User: The target is nicotinamide-nucleotide adenylyltransferase from Thermoproteota.

Target sequence: MVRRTLFFGRFQPFHLGHLMVVKWALEERKYDEIVIMVGMASESHTPRNPFTAGERIWMIREALREAGIDLSRIITATLPTMEVHVGAAHYVLTHVPPVESIITRNPVIARVFREAGIKVEKPPAFNRNELRGEHIRRLIAAGGAWEHLVPPAVVRIIREIDGVARIREITTED

Starting nanobody, numbered sequentially along the chain: DVQLQASGGGSVQAGGSLRLSCVASQNVSEFYELGWYRQVPGSQRERVALIYLNLTMVAGSVEGRFTISRDNAKNSIYLQMNNLKPEDSAVYYCRAQDGGDYWGQGTQVTVSS

Computed backbone of the complex, before any changes:
Amino acid sequence: MVRRTLFFGRFQPFHLGHLMVVKWALEERKYDEIVIMVGMASESHTPRNPFTAGERIWMIREALREAGIDLSRIITATLPTMEVHVGAAHYVLTHVPPVESIITRNPVIARVFREAGIKVEKPPAFNRNELRGEHIRRLIAAGGAWEHLVPPAVVRIIREIDGVARIREITTED
Amino acid sequence: DVQLQASGGGSVQAGGSLRLSCVASQNVSEFYELGWYRQVPGSQRERVALIYLNLTMVAGSVEGRFTISRDNAKNSIYLQMNNLKPEDSAVYYCRAQDGGDYWGQGTQVTVSS
Repeated sequence: MVRRTLFFGRFQPFHLGHLMVVKWALEERKYDEIVIMVGMASESHTPRNPFTAGERIWMIREALREAGIDLSRIITATLPTMEVHVGAAHYVLTHVPPVESIITRNPVIARVFREAGIKVEKPPAFNRNELRGEHIRRLIAAGGAWEHLVPPAVVRIIREIDGVARIREITTED
Repeated sequence: DVQLQASGGGSVQAGGSLRLSCVASQNVSEFYELGWYRQVPGSQRERVALIYLNLTMVAGSVEGRFTISRDNAKNSIYLQMNNLKPEDSAVYYCRAQDGGDYWGQGTQVTVSS
């Protein structure tokens, strides 16, 4: 039986903390496959969700390829919303192949999925003060140093799509 | 060809500390991944600590007790092991990756109760 886990997030953008969680799941926890589900997939070009779901999937796959991870072990999925409530675990699970667990440090998500009978894997924390999507987006908007917080492939993609200008424009709009 | 030389193993009582060292034949900053693994006879090697780019991670079984670091000036990778337990007894191997995959010869750690 294939051992598969779920890693659910917005990935705005995919950063080094996210990448380390993937490596932990595949290399320490020994899952055969990981489903990386992009939430709020229908939203883009907003301050909280500047990148499209397609751009985020591209960032994820290129970052993992660059890290030497076999992409045949990576399943990407999308969810239009991010809402997590009593019924939400079953709704989320209809969008993915069967998983034995979910990876999260969020206590609400953890409780909801445990009540649905899904094992919760709590990953190590990775520099939580700096490795947060909101912090990285603020640095980009302010002209601060952000490139060291994301995989090199993500830097290249953000530059290729003119993502810095996009974030500054959508953040400074009235 | 990259050479890794591991040292610092030995015997220690439970609760004690050891520091493992691994010296590389080229600059350790050139590797995107550095790690320490351990193996008990009859088992697979398990990763106990990792540096990927600028981030570190340790296995859950050693969290709070083991720390991985590097010293670019000395071309060295370290594993600081505190509050050692008999379960930590194993041969410890350092590993480096730059597209190639390189392993040290191993150093024995033995923890007595």

All structures and binding effects are predictions from modelled interfaces, not measurements.

Does E33L push the binder's affinity up or down?

Expert: Far down, in the prediction. The binder's Glu33, in CDR1, forms a salt bridge with target Lys23, though it also lies near the like-charged target Glu27. Leucine cannot make that bridge, and no reliable binding pose emerges. The starting design remains the running best.

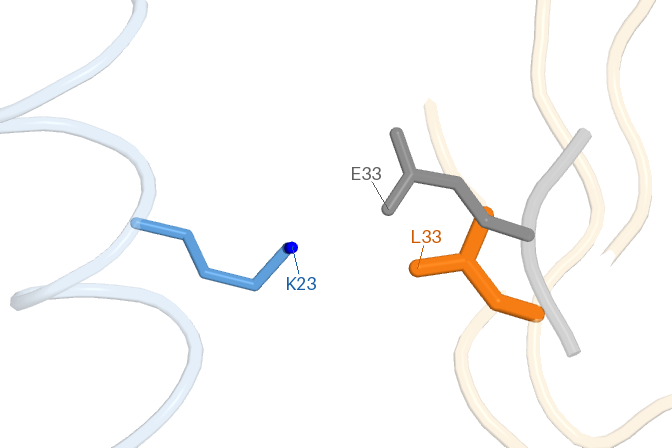
E33L beside target Lys23, with the old side chain gray, the new one orange and target residues blue. In every panel, a dashed line is a polar contact in that particular model; the text follows the consensus of the predictions, so the two can differ.

User: Does Y52T compromise recognition of the target?

Expert: Yes, predicted recognition suffers severely. Tyr52, in CDR2, rests against target Leu19, Met20, Lys23 and Ala67. Threonine is probably too small to span that patch, and the design finds no convincing placement.

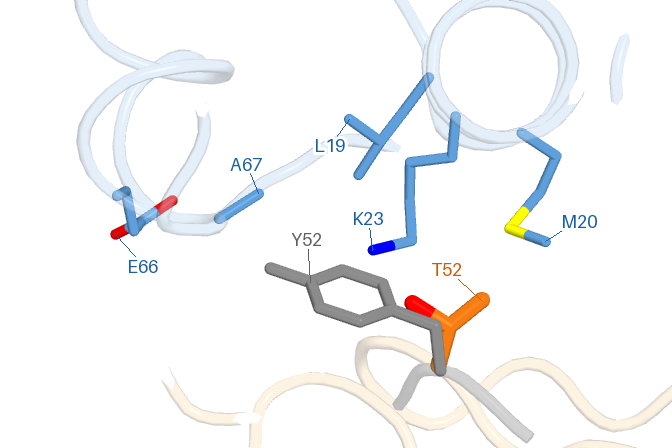
Y52T among target Leu19, Met20, Lys23, Glu66 and Ala67.

User: Does L53Y+L55Y improve binding?

Expert: No, it makes predicted binding far worse. In CDR2, Leu53 touches target Pro152, while Leu55 nestles against target Leu16, Met20 and Leu131. With both tyrosines, the pose is uncertain. The rings may crowd these surfaces, but neither substitution can be blamed individually.

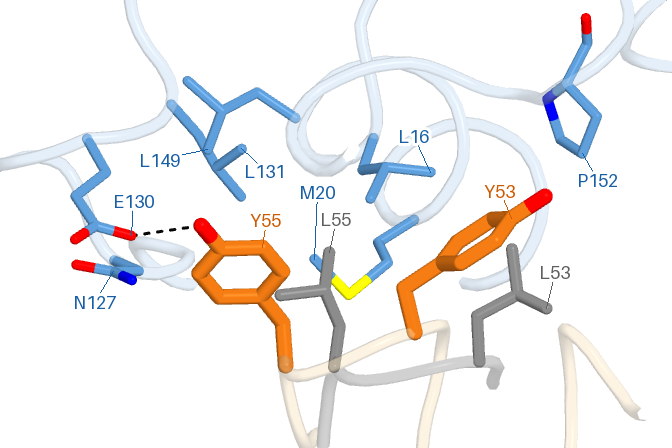
L53Y+L55Y with target residues including Leu16, Met20, Leu131 and Pro152.

User: Is binding lower or higher after Y52E+V58K?

Expert: Much lower, as modelled. The binder trades Tyr52's broad packing surface for a carboxylate, while its Val58, which only grazes target Glu28, becomes positively charged. No dependable pose results, and the two effects cannot be separated here.

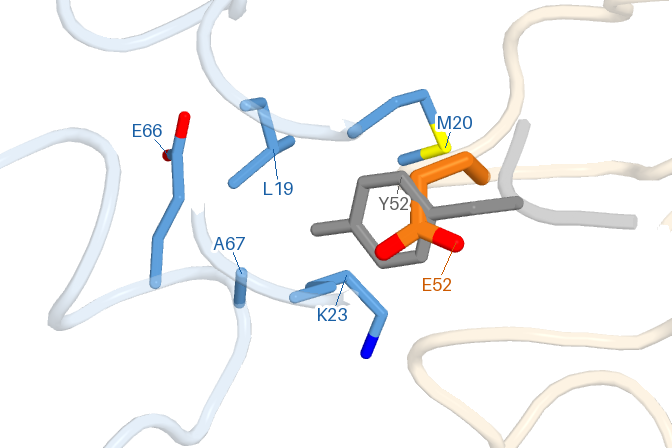
Y52E near target Leu19, Met20, Lys23, Glu66 and Ala67.

User: Which way does Y32L move affinity?

Expert: Sharply up, by prediction. Tyr32, in CDR1, has no lasting target contact, whereas leucine lies against target Glu66. The binder's Gln97 also gains a hydrogen bond to that residue's backbone, and framework Arg47 gains a salt bridge with target Glu28. Target Lys23 exchanges one like-charged binder neighbour, Arg47, for another, Arg95. The smaller side chain may let the binder seat better. This becomes the running best.

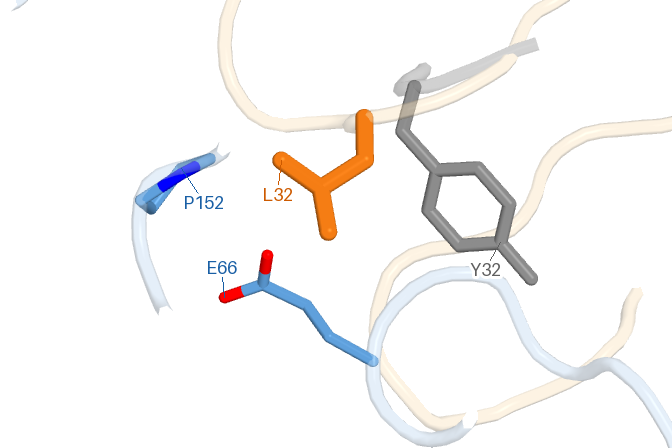
Y32L with target Glu66 and Pro152.

User: Does adding T56L+A59V compromise recognition?

Expert: Yes, computed recognition is weaker. Binder position 56 only brushes target Met20 and Phe126 with either side chain. At binder position 59, valine presses against target Glu28, which alanine scarcely reaches. These contacts do not explain the loss.

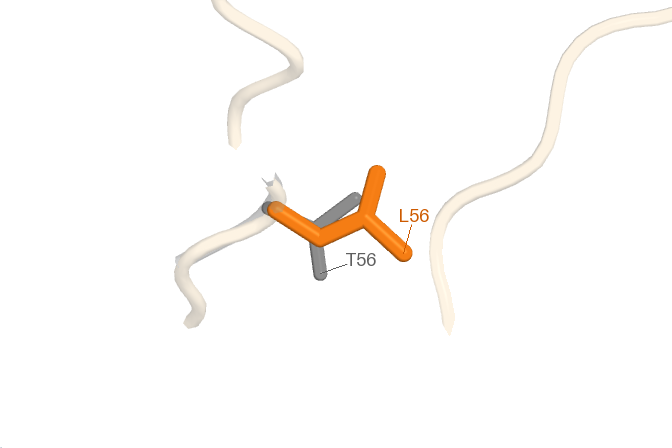
T56L, with no target residue close enough to draw.

User: Does L32Y+L55Q improve binding?

Expert: No, binding is expected to be far worse. The binder's restored Tyr32 gives up target Glu66 and merely skims Ala67. Its Gln55 meets target Leu16 and His148, leaving Met20 and Leu131. The pose shifts, and despite new contacts elsewhere, binder Tyr52 loses target Met20 and Lys23. Undoing Y32L probably hurts, and a polar amide on a hydrophobic patch may add to the cost.

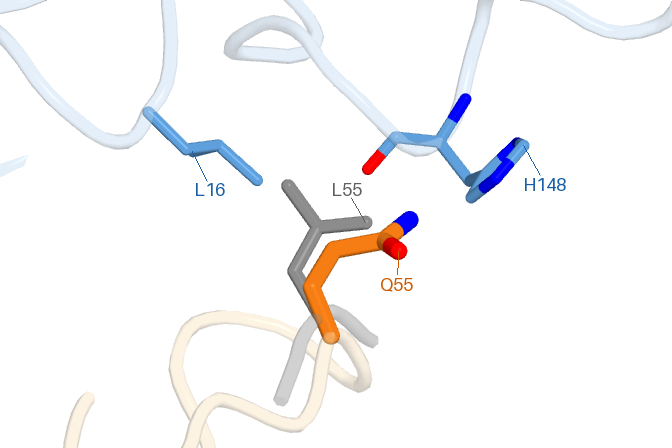
L55Q near target Leu16 and His148, with the old binder laid onto the new pose.

User: Is binding lower or higher after Y52G?

Expert: Predicted binding is much lower. In the running best, Tyr52 covers target Leu16, Leu19, Met20, Lys23 and Ala67. Glycine removes that side chain and may loosen the loop, and no trustworthy pose remains.

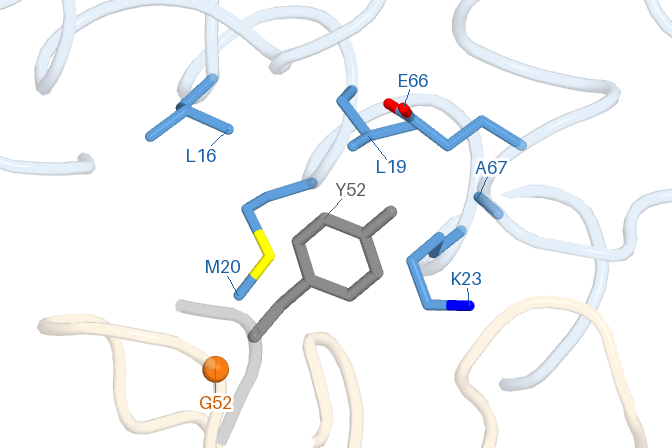
Y52G laid onto the earlier design's pose, with target Leu16, Leu19, Met20, Lys23, Glu66 and Ala67.

User: Does E33D+L50Q push affinity up or down?

Expert: Steeply down, as computed. Aspartate shortens the binder's reach toward target Lys23, and glutamine puts a polar group where CDR2's Leu50 meets target Met20. The complex cannot be placed with confidence, and either substitution could be responsible.

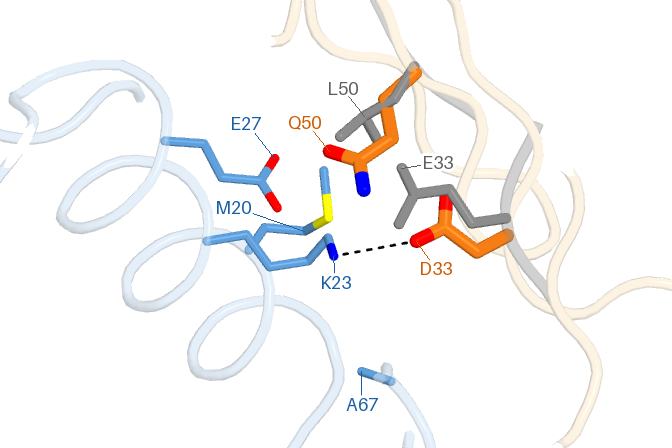
E33D+L50Q with target Met20, Lys23, Glu27 and Ala67.

User: Does L53W compromise recognition?

Expert: Yes, badly, in the model. The binder's Leu53 now sits against target Leu16 and Pro152, whereas tryptophan contacts Glu66 and Pro152 in a shifted pose. New polar contacts form, but binder Leu32, Tyr52 and Leu55 lose target Glu66, Ala67 and Met20, respectively. The bulky ring seems to pry its neighbours out of place.

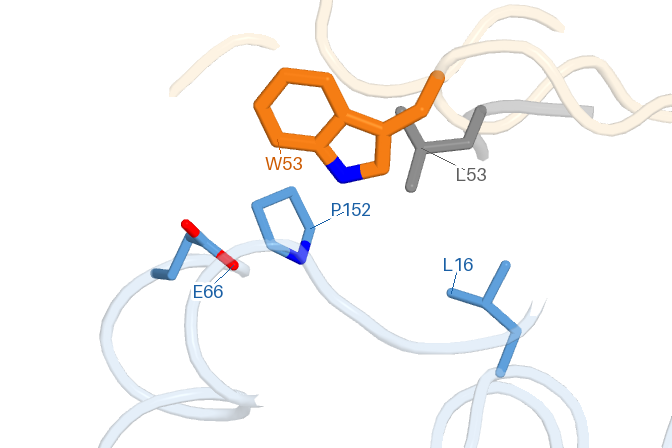
L53W beside target Leu16, Glu66 and Pro152.

User: Does N54T+Q97F improve binding?

Expert: Yes, predicted binding improves. In CDR3, Phe97 gives up glutamine's hydrogen bond to the target's Glu66 backbone but extends its packing from target Ala67 to Gly68. In CDR2, Thr54 lightly touches target Leu16 and His148, while asparagine has no steady partner. A flat ring plausibly suits the small alanine and glycine, though neither substitution is tested alone. Both carry forward into the new running best.

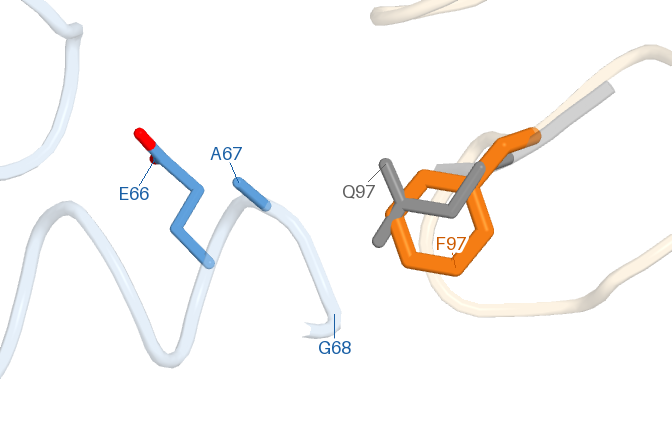
Q97F with target Glu66, Ala67 and Gly68.

User: Is binding lower or higher after L32I+L55I?

Expert: Neither; the prediction is essentially the same. The binder's Ile32 still meets target Glu66, and its Ile55 keeps target Leu16 and Met20 but loses Leu131. Binder Leu50 and Met57 also slip off Met20. Similar size and hydrophobicity apparently suffice, but the running best keeps its leucines.

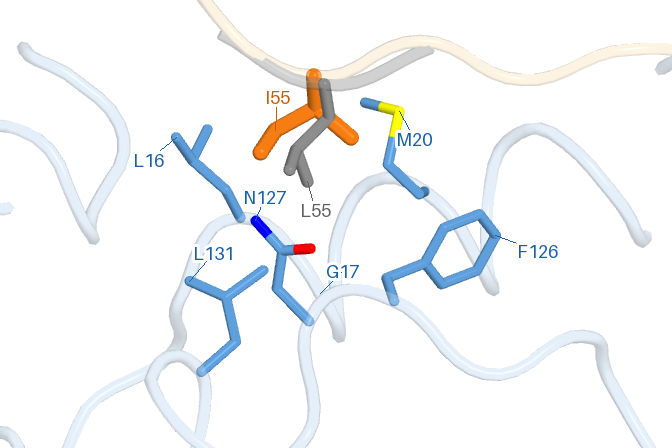
L55I among target residues including Leu16, Met20 and Leu131.

User: Does F97W move affinity up or down?

Expert: Neither direction, the model suggests. Tryptophan covers target Ala67 and Gly68 as phenylalanine does, and adds a hydrogen bond to the target's Glu66 backbone. That bond may only repay the cost of displacing water. The binder retains Phe97.

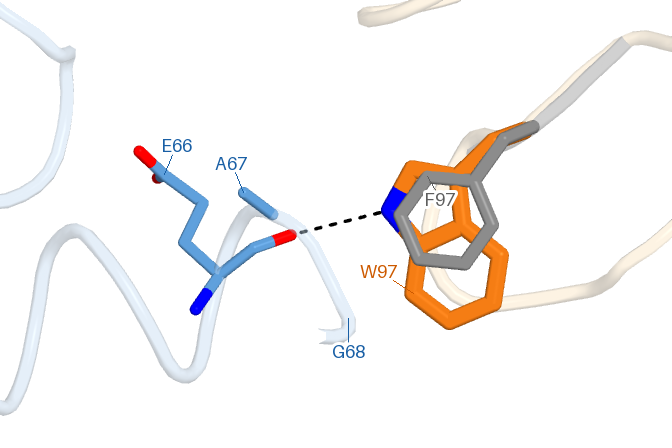
F97W beside target Glu66, Ala67 and Gly68.

User: Does E33D alone compromise recognition?

Expert: No, predicted recognition is about unchanged. Aspartate keeps the salt bridge with target Lys23 and avoids target Glu27, although binder Arg95 now approaches Lys23. This points toward L50Q as the problem in E33D+L50Q, tentatively, since the running best has changed since then. The binder keeps Glu33.

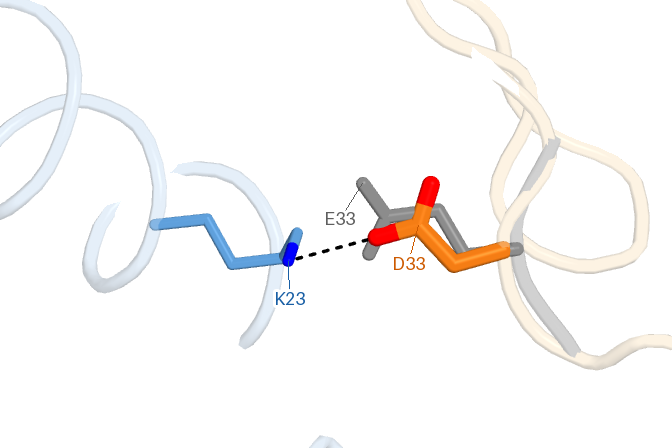
E33D next to target Lys23.

User: Does Y52E alone improve binding?

Expert: No, it makes modelled binding far worse. Glutamate forms a salt bridge with target Lys23 and still touches Leu19 and Met20, but loses Leu16 and Ala67. The charge pair apparently cannot replace the ring's broad packing.

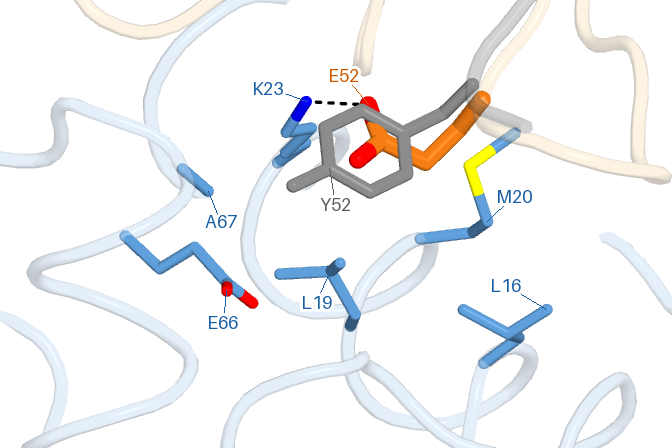
Y52E with target Leu16, Leu19, Met20, Lys23, Glu66 and Ala67.

User: Is binding lower or higher after Y52D?

Expert: Far lower, by prediction. Aspartate also pairs with target Lys23, but its packing shrinks to Met20 alone, and binder Leu53 loses target Pro152. A short, charged side chain seems poorly suited to this largely hydrophobic patch.

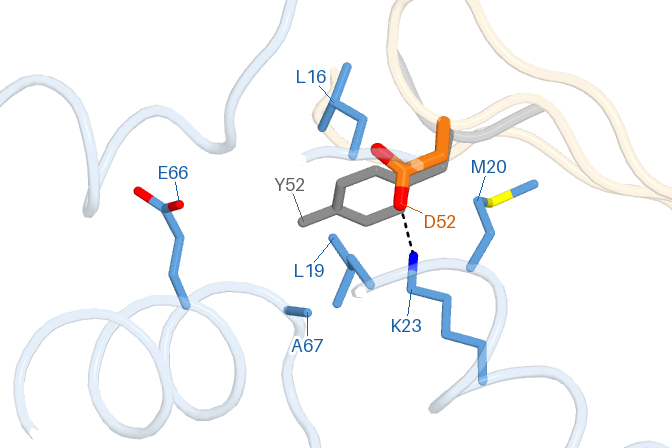
Y52D among target Leu16, Leu19, Met20, Lys23, Glu66 and Ala67.

User: Which way does T56I+M57Y push affinity?

Expert: A long way down, as computed. Met57, in CDR2, lies against target Met20, Trp24 and Phe126. Tyrosine keeps Phe126, reaches target Pro124 and hydrogen-bonds to target Glu28, but leaves Met20 and Trp24. The binder's Ile56 loses threonine's faint contacts, and its Tyr52 comes off target Lys23. Lost hydrophobic packing is a plausible cause, though neither substitution is isolated.

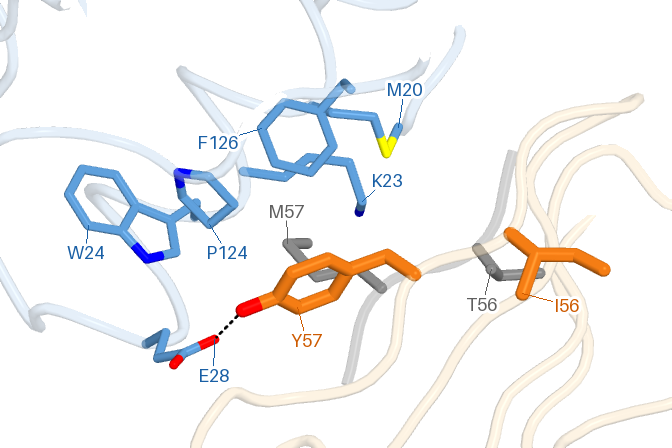
T56I+M57Y with target Met20, Lys23, Trp24, Glu28, Pro124 and Phe126.

User: Does M57V compromise recognition?

Expert: Yes, recognition is predicted to weaken. Valine retains target Met20 and Phe126 but misses Trp24. Binder Leu50 and Tyr52 also lose target Met20 and Lys23, respectively. Methionine's length and flexibility probably fit this site better.

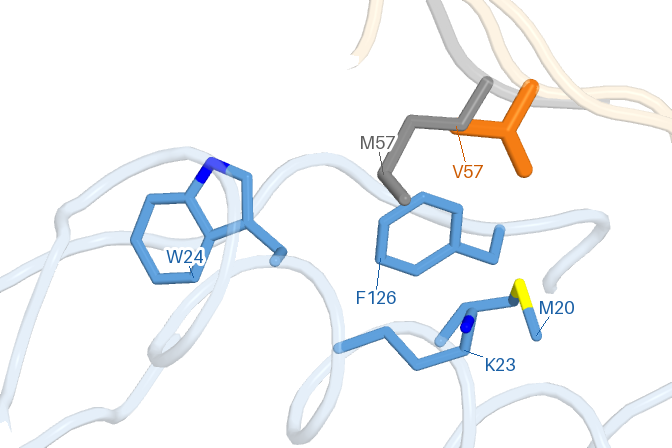
M57V near target Met20, Lys23, Trp24 and Phe126.

User: Which design is best overall, and what does this target want from a binder?

Expert: The best carries Y32L+N54T+Q97F. Its interface is modelled with confidence, and it is predicted to bind far better than the start.

Its sequence: DVQLQASGGGSVQAGGSLRLSCVASQNVSEFLELGWYRQVPGSQRERVALIYLTLTMVAGSVEGRFTISRDNAKNSIYLQMNNLKPEDSAVYYCRAFDGGDYWGQGTQVTVSS

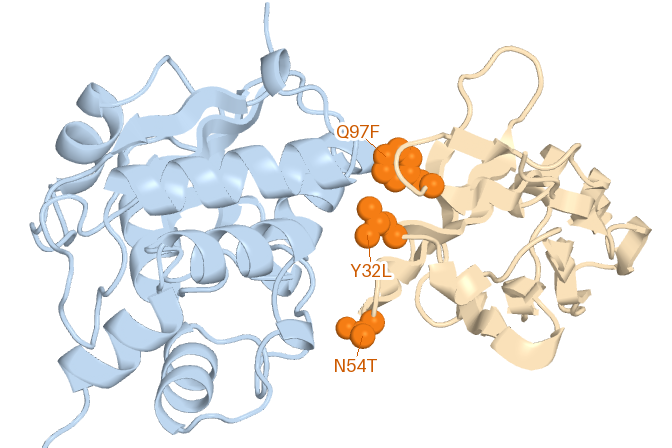
The whole final complex, with the target pale blue, the binder pale orange and side chains that differ from the start as orange spheres.

The predictions favor a hydrophobic CDR2 surface gathered around target Met20. The binder's Tyr52 supplies a broad ring, supported by Leu50, and its Met57 reaches target Trp24 and Phe126. Medium aliphatic side chains suit binder positions 53 and 55, against target Leu16, Leu131 and Pro152.

Around that core, they favor leucine or isoleucine at binder position 32 against target Glu66, and an acid at 33 for target Lys23. An aromatic ring at binder position 97 fits over target Ala67 and Gly68, though its gain is seen only together with N54T. Framework Arg47 and Gly60 add polar contacts to target Glu27 and Glu28, but their importance is untested.

The predictions argue against small or acidic residues at binder position 52, losing the charge at 33, tryptophan at 53 and valine at 57. Glutamine at 50 or 55 and tyrosine at 53, 55 or 57 also look unfavorable, though only in paired substitutions. Avoid trading hydrophobic packing in the core for an extra salt bridge or hydrogen bond.